Engineer: The target is a response regulator receiver domain-containing protein, or possibly one domain of it: MRPKKTILCVESNEQVLSVRTFLLETRGYKVIACETSRQALDVIQQSTPGSIDLLLTDLLLPQMDGNELVRRAKHIQPALPAMIVSGTVSSFDRAIAADAFLPKGASSAAELLERVRVLVARKRGPKKAVAPAPAYDYEPMVADQTTARAS

The starting design is an 86-residue minibinder: SAREELMRLLAVLKEELARAKRTGKAPEGLSVYVEKSDENGPSAKVIVNHEGKRYVMEFENVDDELRDALVELGDVALELFIMMEQ

Predicted complex (target, then binder):
């Protein structure tokens, strides 16, 4: 018997969260659903390292965006894999702590689920690094937007 | 039946997605919510609001065919949500 992989799924839109949770569960995952970054960090803080197999978060979250969430999550559990789903894409996002980025407008639910499958199937520990699949290259929107990830 | 309503709404939402891709305009007022069953069995509740109408579909026994339809509904809904956010 193989234990179910556990996905911590963070999305502020209740409908998106409900549908994404459902889709993940049909693929055999256990899902911990959070509407806010604060809820997600509380879950991570109280969880045994290794009990969560993937942090899946939207980039656009109120108050604390997904980039900052991932950075804090990895500070608590450095081995926690993370994937950010974004409606806006910047190539510079590939330099942050997330293991994968998935642009909403250019990817289907099937692509999301395949990226999840790959990330949760990875063994943790001493293995050769496998670079996350590159997101789209990005163009700057405004001069000061290229550093938004520093927040 | 709830199953026939689901299949009809799925077809409607697929057309909404195709229209949105053609026109660049997302539908307004659309919502889709899917609630999974508890551990006791494969049940589901789906709530769709579309064009001012509310559809509540409850399924007490979700077989493989119905599950596949619900997954497809979820896929279409997620694409529509992305377009509605833009």

How does it sit on the target?

Analyst: All structures and binding effects here are computed, not measured. On the binder's first strand, V32 and V34 make backbone hydrogen bonds to target Q15 and S18. Y33 rests against target E14 and S18, V34 touches target F22, and K36 forms a salt bridge with target E25.

On the binder's second helix, L70, V71, L78 and F81 cover a largely hydrophobic patch that includes target V16, V19, F22 and L23. Each trial is compared with the template, meaning the best design so far.

Engineer: Suppose the binder carries V32S. Is it expected to become a poorer binder?

Analyst: Yes, a far poorer one. V32 bonds to target Q15 through its backbone, which serine could also do, so the loss probably reflects the smaller, polar side chain. The variant has no reliable pose to confirm that.

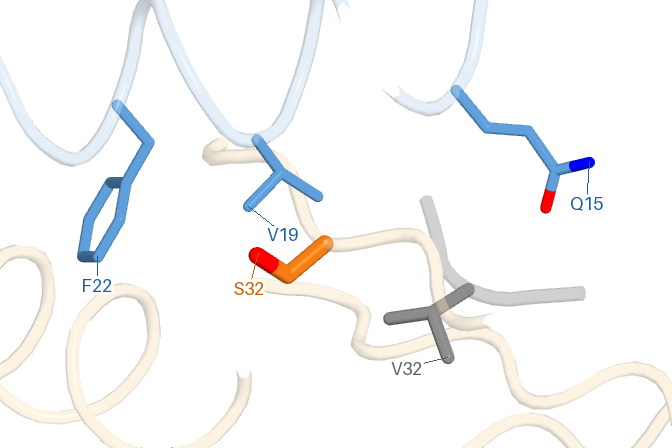
V32S laid onto the starting design's pose, with the old side chain gray, the new one orange, and target Q15, V19 and F22 blue. Throughout, dashed lines are the polar contacts of just the one model drawn; only those that persist from model to model count as bonds in the text.

Engineer: Tell me whether S31L leaves binding better or worse than the template's.

Analyst: Neither; predicted binding is about equal. Serine only grazes target Q15, while leucine packs against it, but that extra contact with a polar residue seems to add little.

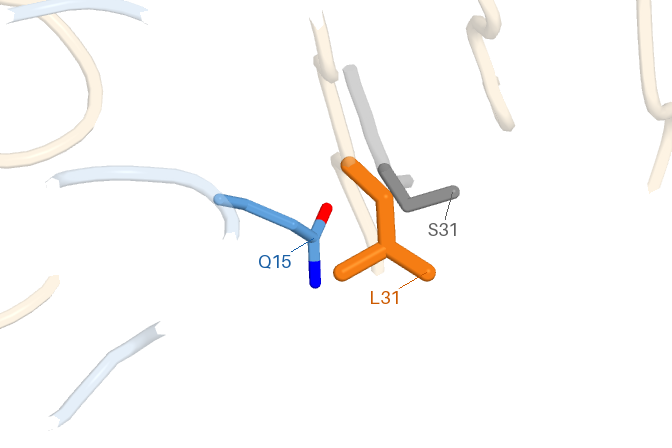
S31L beside target Q15.

Engineer: Predict the consequence of S31L with V32Q for target engagement.

Analyst: Probably far weaker engagement. No dependable pose shows what becomes of the contacts with target Q15. Since S31L alone is neutral, the polar glutamine is the likely cause.

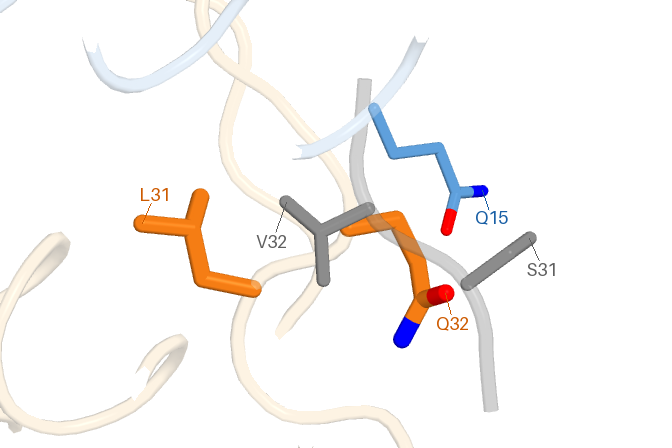
V32Q and S31L near target Q15.

Engineer: Does a variant with S31L and V32M gain or lose affinity?

Analyst: It loses predicted affinity, and its placement is uncertain. The drop is smaller than with glutamine, which suggests that hydrophobicity helps at binder position 32, though a long, flexible chain does not replace valine.

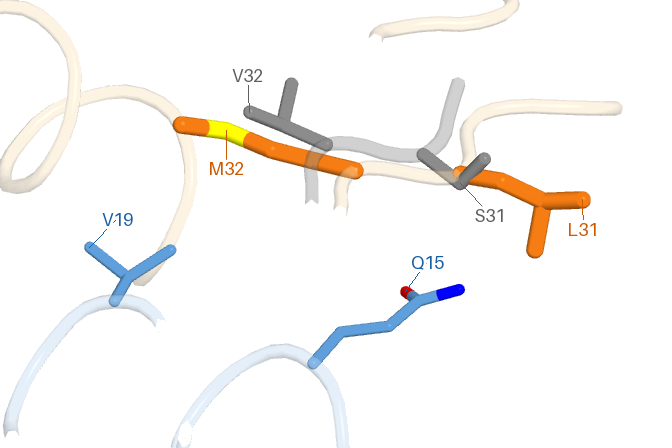
V32M and S31L with target Q15 and V19.

Engineer: Suppose Y33Q is present. Does that make a poorer binder?

Analyst: No, it is predicted to be about as good as before. Tyrosine lies against target E14 and S18, whereas glutamine just brushes S18, and binder K36 stops packing on target E25. These contacts appear dispensable.

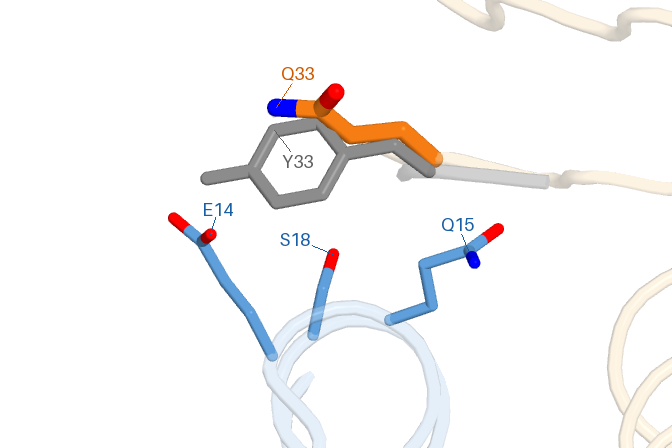
Y33Q with target E14, Q15 and S18.

Engineer: Does V32T leave binding better or worse?

Analyst: Worse, by prediction, with no trustworthy pose in which to check the bond to target Q15. Threonine keeps valine's branched shape but swaps a methyl for a hydroxyl. It costs less than serine, so shape and hydrophobicity both seem to count.

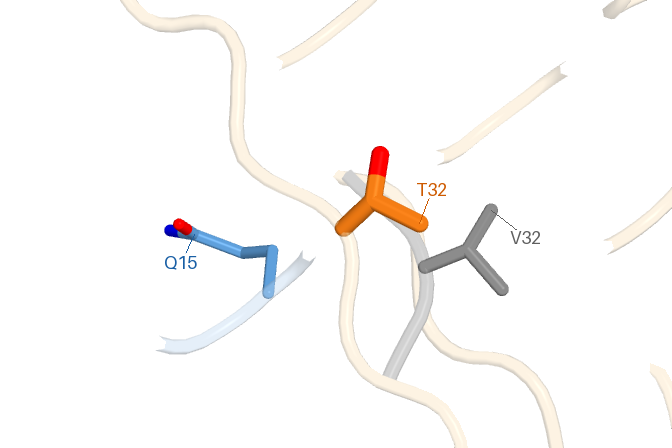
V32T beside target Q15.

Engineer: Predict what L70V does to engagement.

Analyst: It probably weakens it. L70 reaches from the binder's helix to target F22. Valine may be too short to meet that ring, and it suits helices less well, but the new contacts are unresolved.

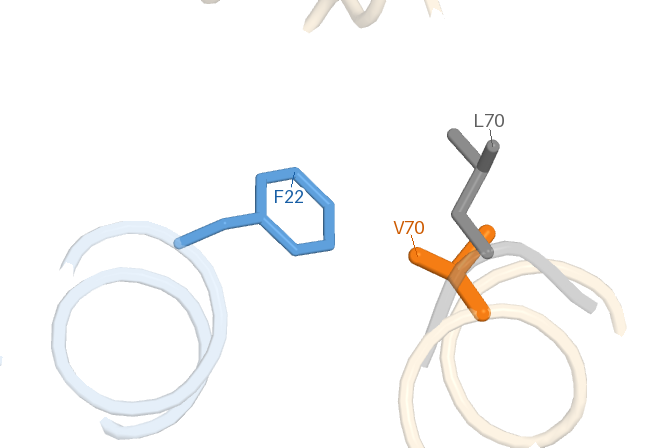
L70V beside target F22.

Engineer: Tell me whether the variant with L70F and F81Y gains or loses affinity.

Analyst: It is expected to lose affinity. In the template, L70 meets target F22, and F81 covers target Q15, V16 and V19. Added bulk or a hydroxyl could disturb that packing, but the pose is uncertain and neither mutation is isolated.

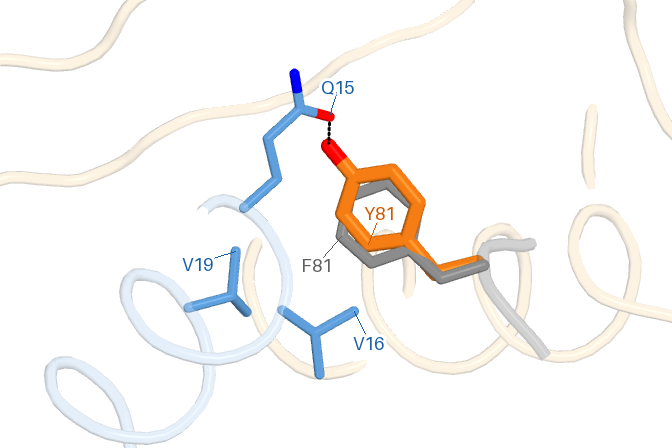
F81Y with target Q15, V16 and V19.

Engineer: Suppose G74V and F81H come together. Is the binder poorer?

Analyst: Yes, far poorer in the prediction, with no settled pose. Binder G74 lightly touches target V19 and L23, so valine might crowd them, while histidine makes binder position 81 more polar. Either or both could be responsible.

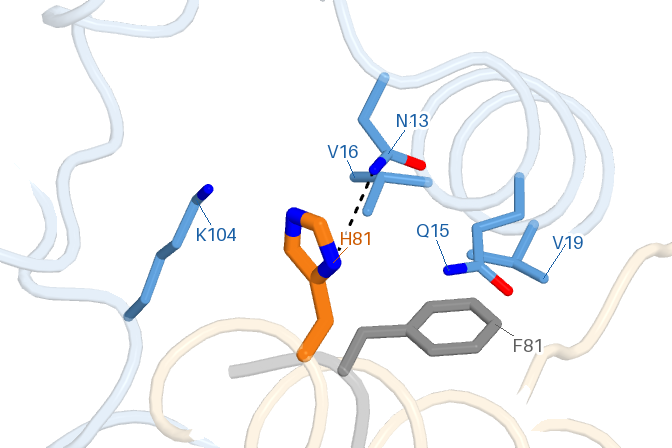
F81H with target N13, Q15, V16, V19 and K104.

Engineer: Is binding better or worse with L78W and I82K?

Analyst: Predicted binding is worse. L78 normally sits against target V19, L23 and A109, and I82 against target K104. Tryptophan may be too large, and lysine may repel K104, though the variant cannot be placed well enough to tell.

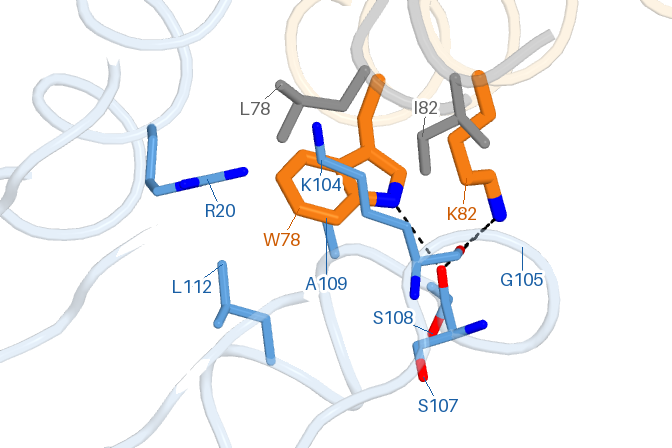
L78W and I82K with target R20, K104, G105, S107, S108, A109 and L112.

Engineer: What consequence do you predict for V34M?

Analyst: Probably far stronger engagement. Methionine keeps the backbone hydrogen bond to target S18 and the contact with target F22, and also reaches target V19. Its longer nonpolar chain plausibly fills space that valine leaves open. This variant becomes the template.

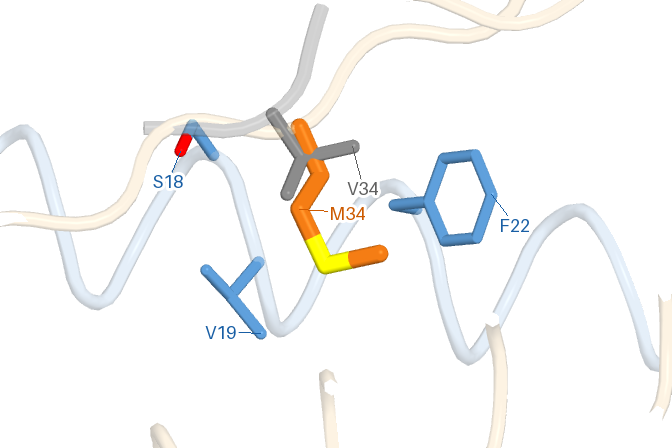
V34M with target S18, V19 and F22.

Engineer: Does adding K36W and R67H gain or lose affinity?

Analyst: It gains predicted affinity, and both mutations are carried forward. Tryptophan lies against target F22, E25 and T26, as lysine does in the template, and histidine, like arginine, only skims target T26. The broad ring may cover that surface better, but the unchanged contacts neither explain the gain nor assign the credit.

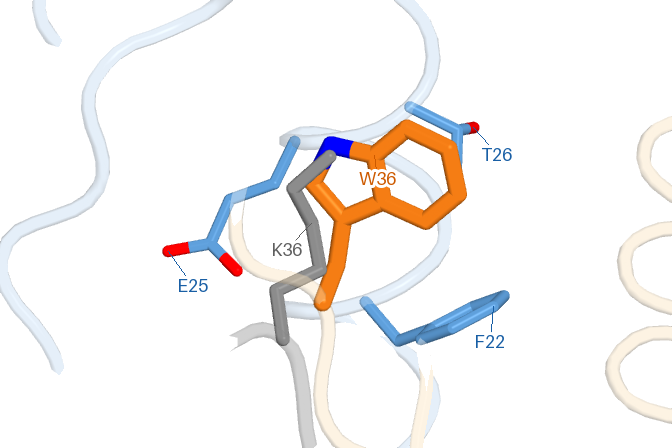
K36W with target F22, E25 and T26.

Engineer: Suppose D75M and F81L are added. Does the binder become poorer?

Analyst: No, it is predicted to be better, and both join the template. D75 touches target S108 and A109 and hydrogen-bonds to the A109 backbone. Methionine instead packs against target L23, A109 and A110, all nonpolar. Leucine retains phenylalanine's contacts with target Q15 and V16.

Elsewhere, binder V32 gains contact with target V19, binder H67 bonds to the target T26 backbone, binder V71 shifts from target L23 to T26, and binder A44 leaves target F22. The benefit could come from either mutation or from this resettling.

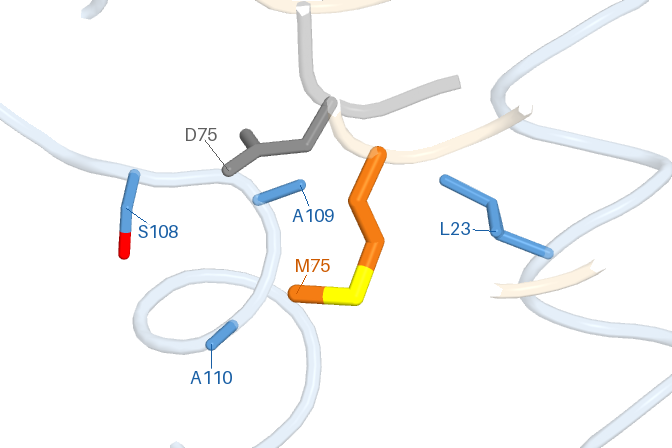
D75M with target L23, S108, A109 and A110.

Engineer: Tell me whether S31R with M75E binds better or worse than the template.

Analyst: Neither; computed binding looks about equal, so the template stays. Arginine packs more closely on target Q15 than serine does and forms a salt bridge with target E14. Glutamate keeps target L23 and A109, loses A110 and pairs with target R27. The cost of taking charges out of water may offset the new bridges.

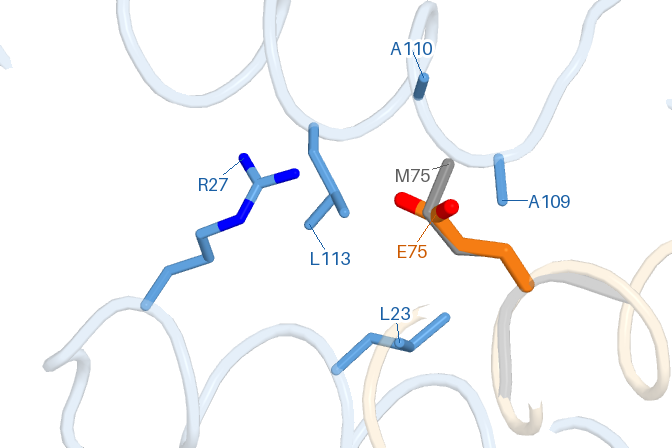
M75E with target L23, R27, A109, A110 and L113.

Engineer: Predict the effect of W36Y on engagement.

Analyst: Probably no change, so tryptophan stays. Tyrosine covers the same target residues, F22, E25 and T26, and binder E79 picks up target A106. Either aromatic ring seems to serve.

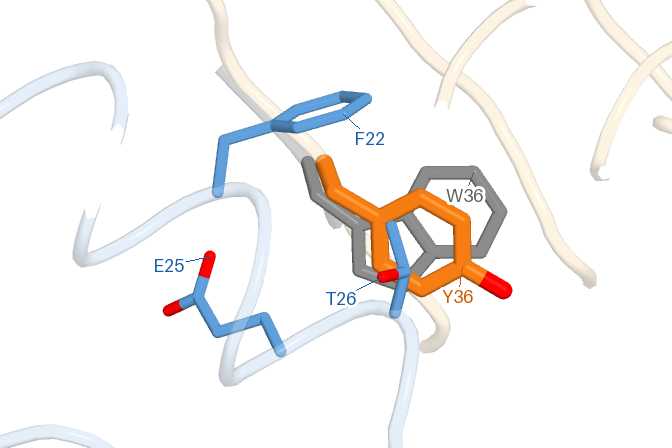
W36Y with target F22, E25 and T26.

Engineer: Does the variant with S31Q and I82E gain or lose affinity?

Analyst: Neither; predicted affinity is about unchanged, and the pair is not kept. Glutamine, like serine, hardly meets target Q15. Glutamate keeps isoleucine's contact with target K104 and adds a salt bridge to target R20, but binder L78 loses target V19. Those changes may cancel.

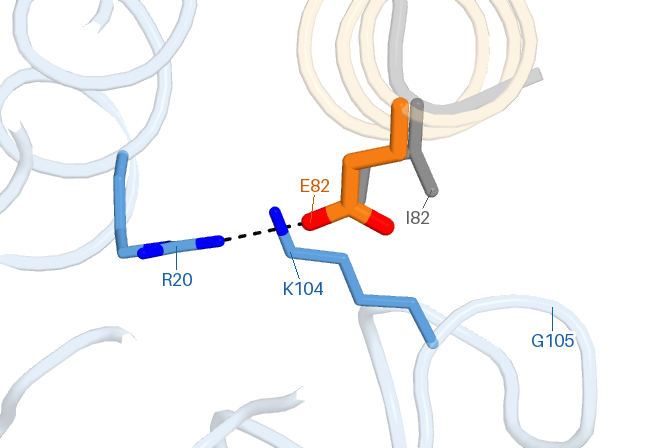
I82E with target R20, K104 and G105.

Engineer: Which design ranks best overall?

Analyst: The one carrying V34M, K36W, R67H, D75M and F81L, which has a confidently modelled interface and is predicted to bind far better than the start: SAREELMRLLAVLKEELARAKRTGKAPEGLSVYMEWSDENGPSAKVIVNHEGKRYVMEFENVDDELHDALVELGMVALELLIMMEQ

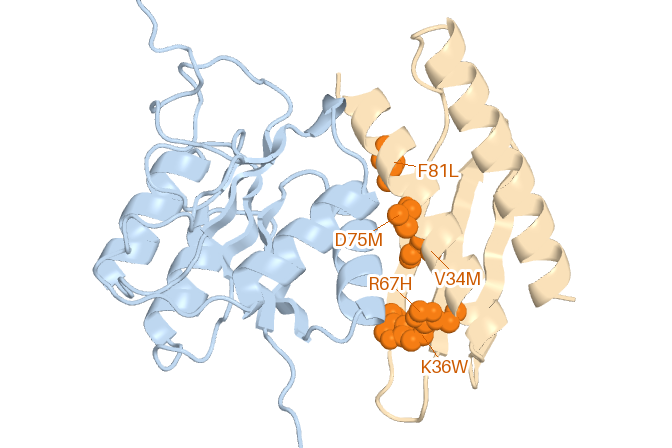
The whole final complex, with the target pale blue, the binder pale orange, and side chains that differ from the start as orange spheres.

Engineer: What does this target want from a binder?

Analyst: The predictions favor nonpolar coverage of target V16, V19, F22 and L23. On the binder's strand, that means valine at 32, with its backbone bonded to target Q15, and methionine at 34, the clearest single gain, reaching target V19 and F22. Tryptophan or tyrosine suits position 36.

On the binder's helix, the favored design has L70 on target F22, L78 and L81 around target V16, and M75 by target L23 and A109, while H67 and V71 meet target T26. Support for the changes at binder positions 36, 67, 75 and 81 comes from paired mutations, and 75 also accepts glutamate alongside S31R.

The predictions disfavor polar or longer side chains at binder position 32 and valine at 70. They also disfavor the tested pairs that add bulk or polarity at 70, 74, 78 and 81. Positions 31 and 33 tolerate the changes tried, and variants with extra salt bridges around the patch show no predicted gain.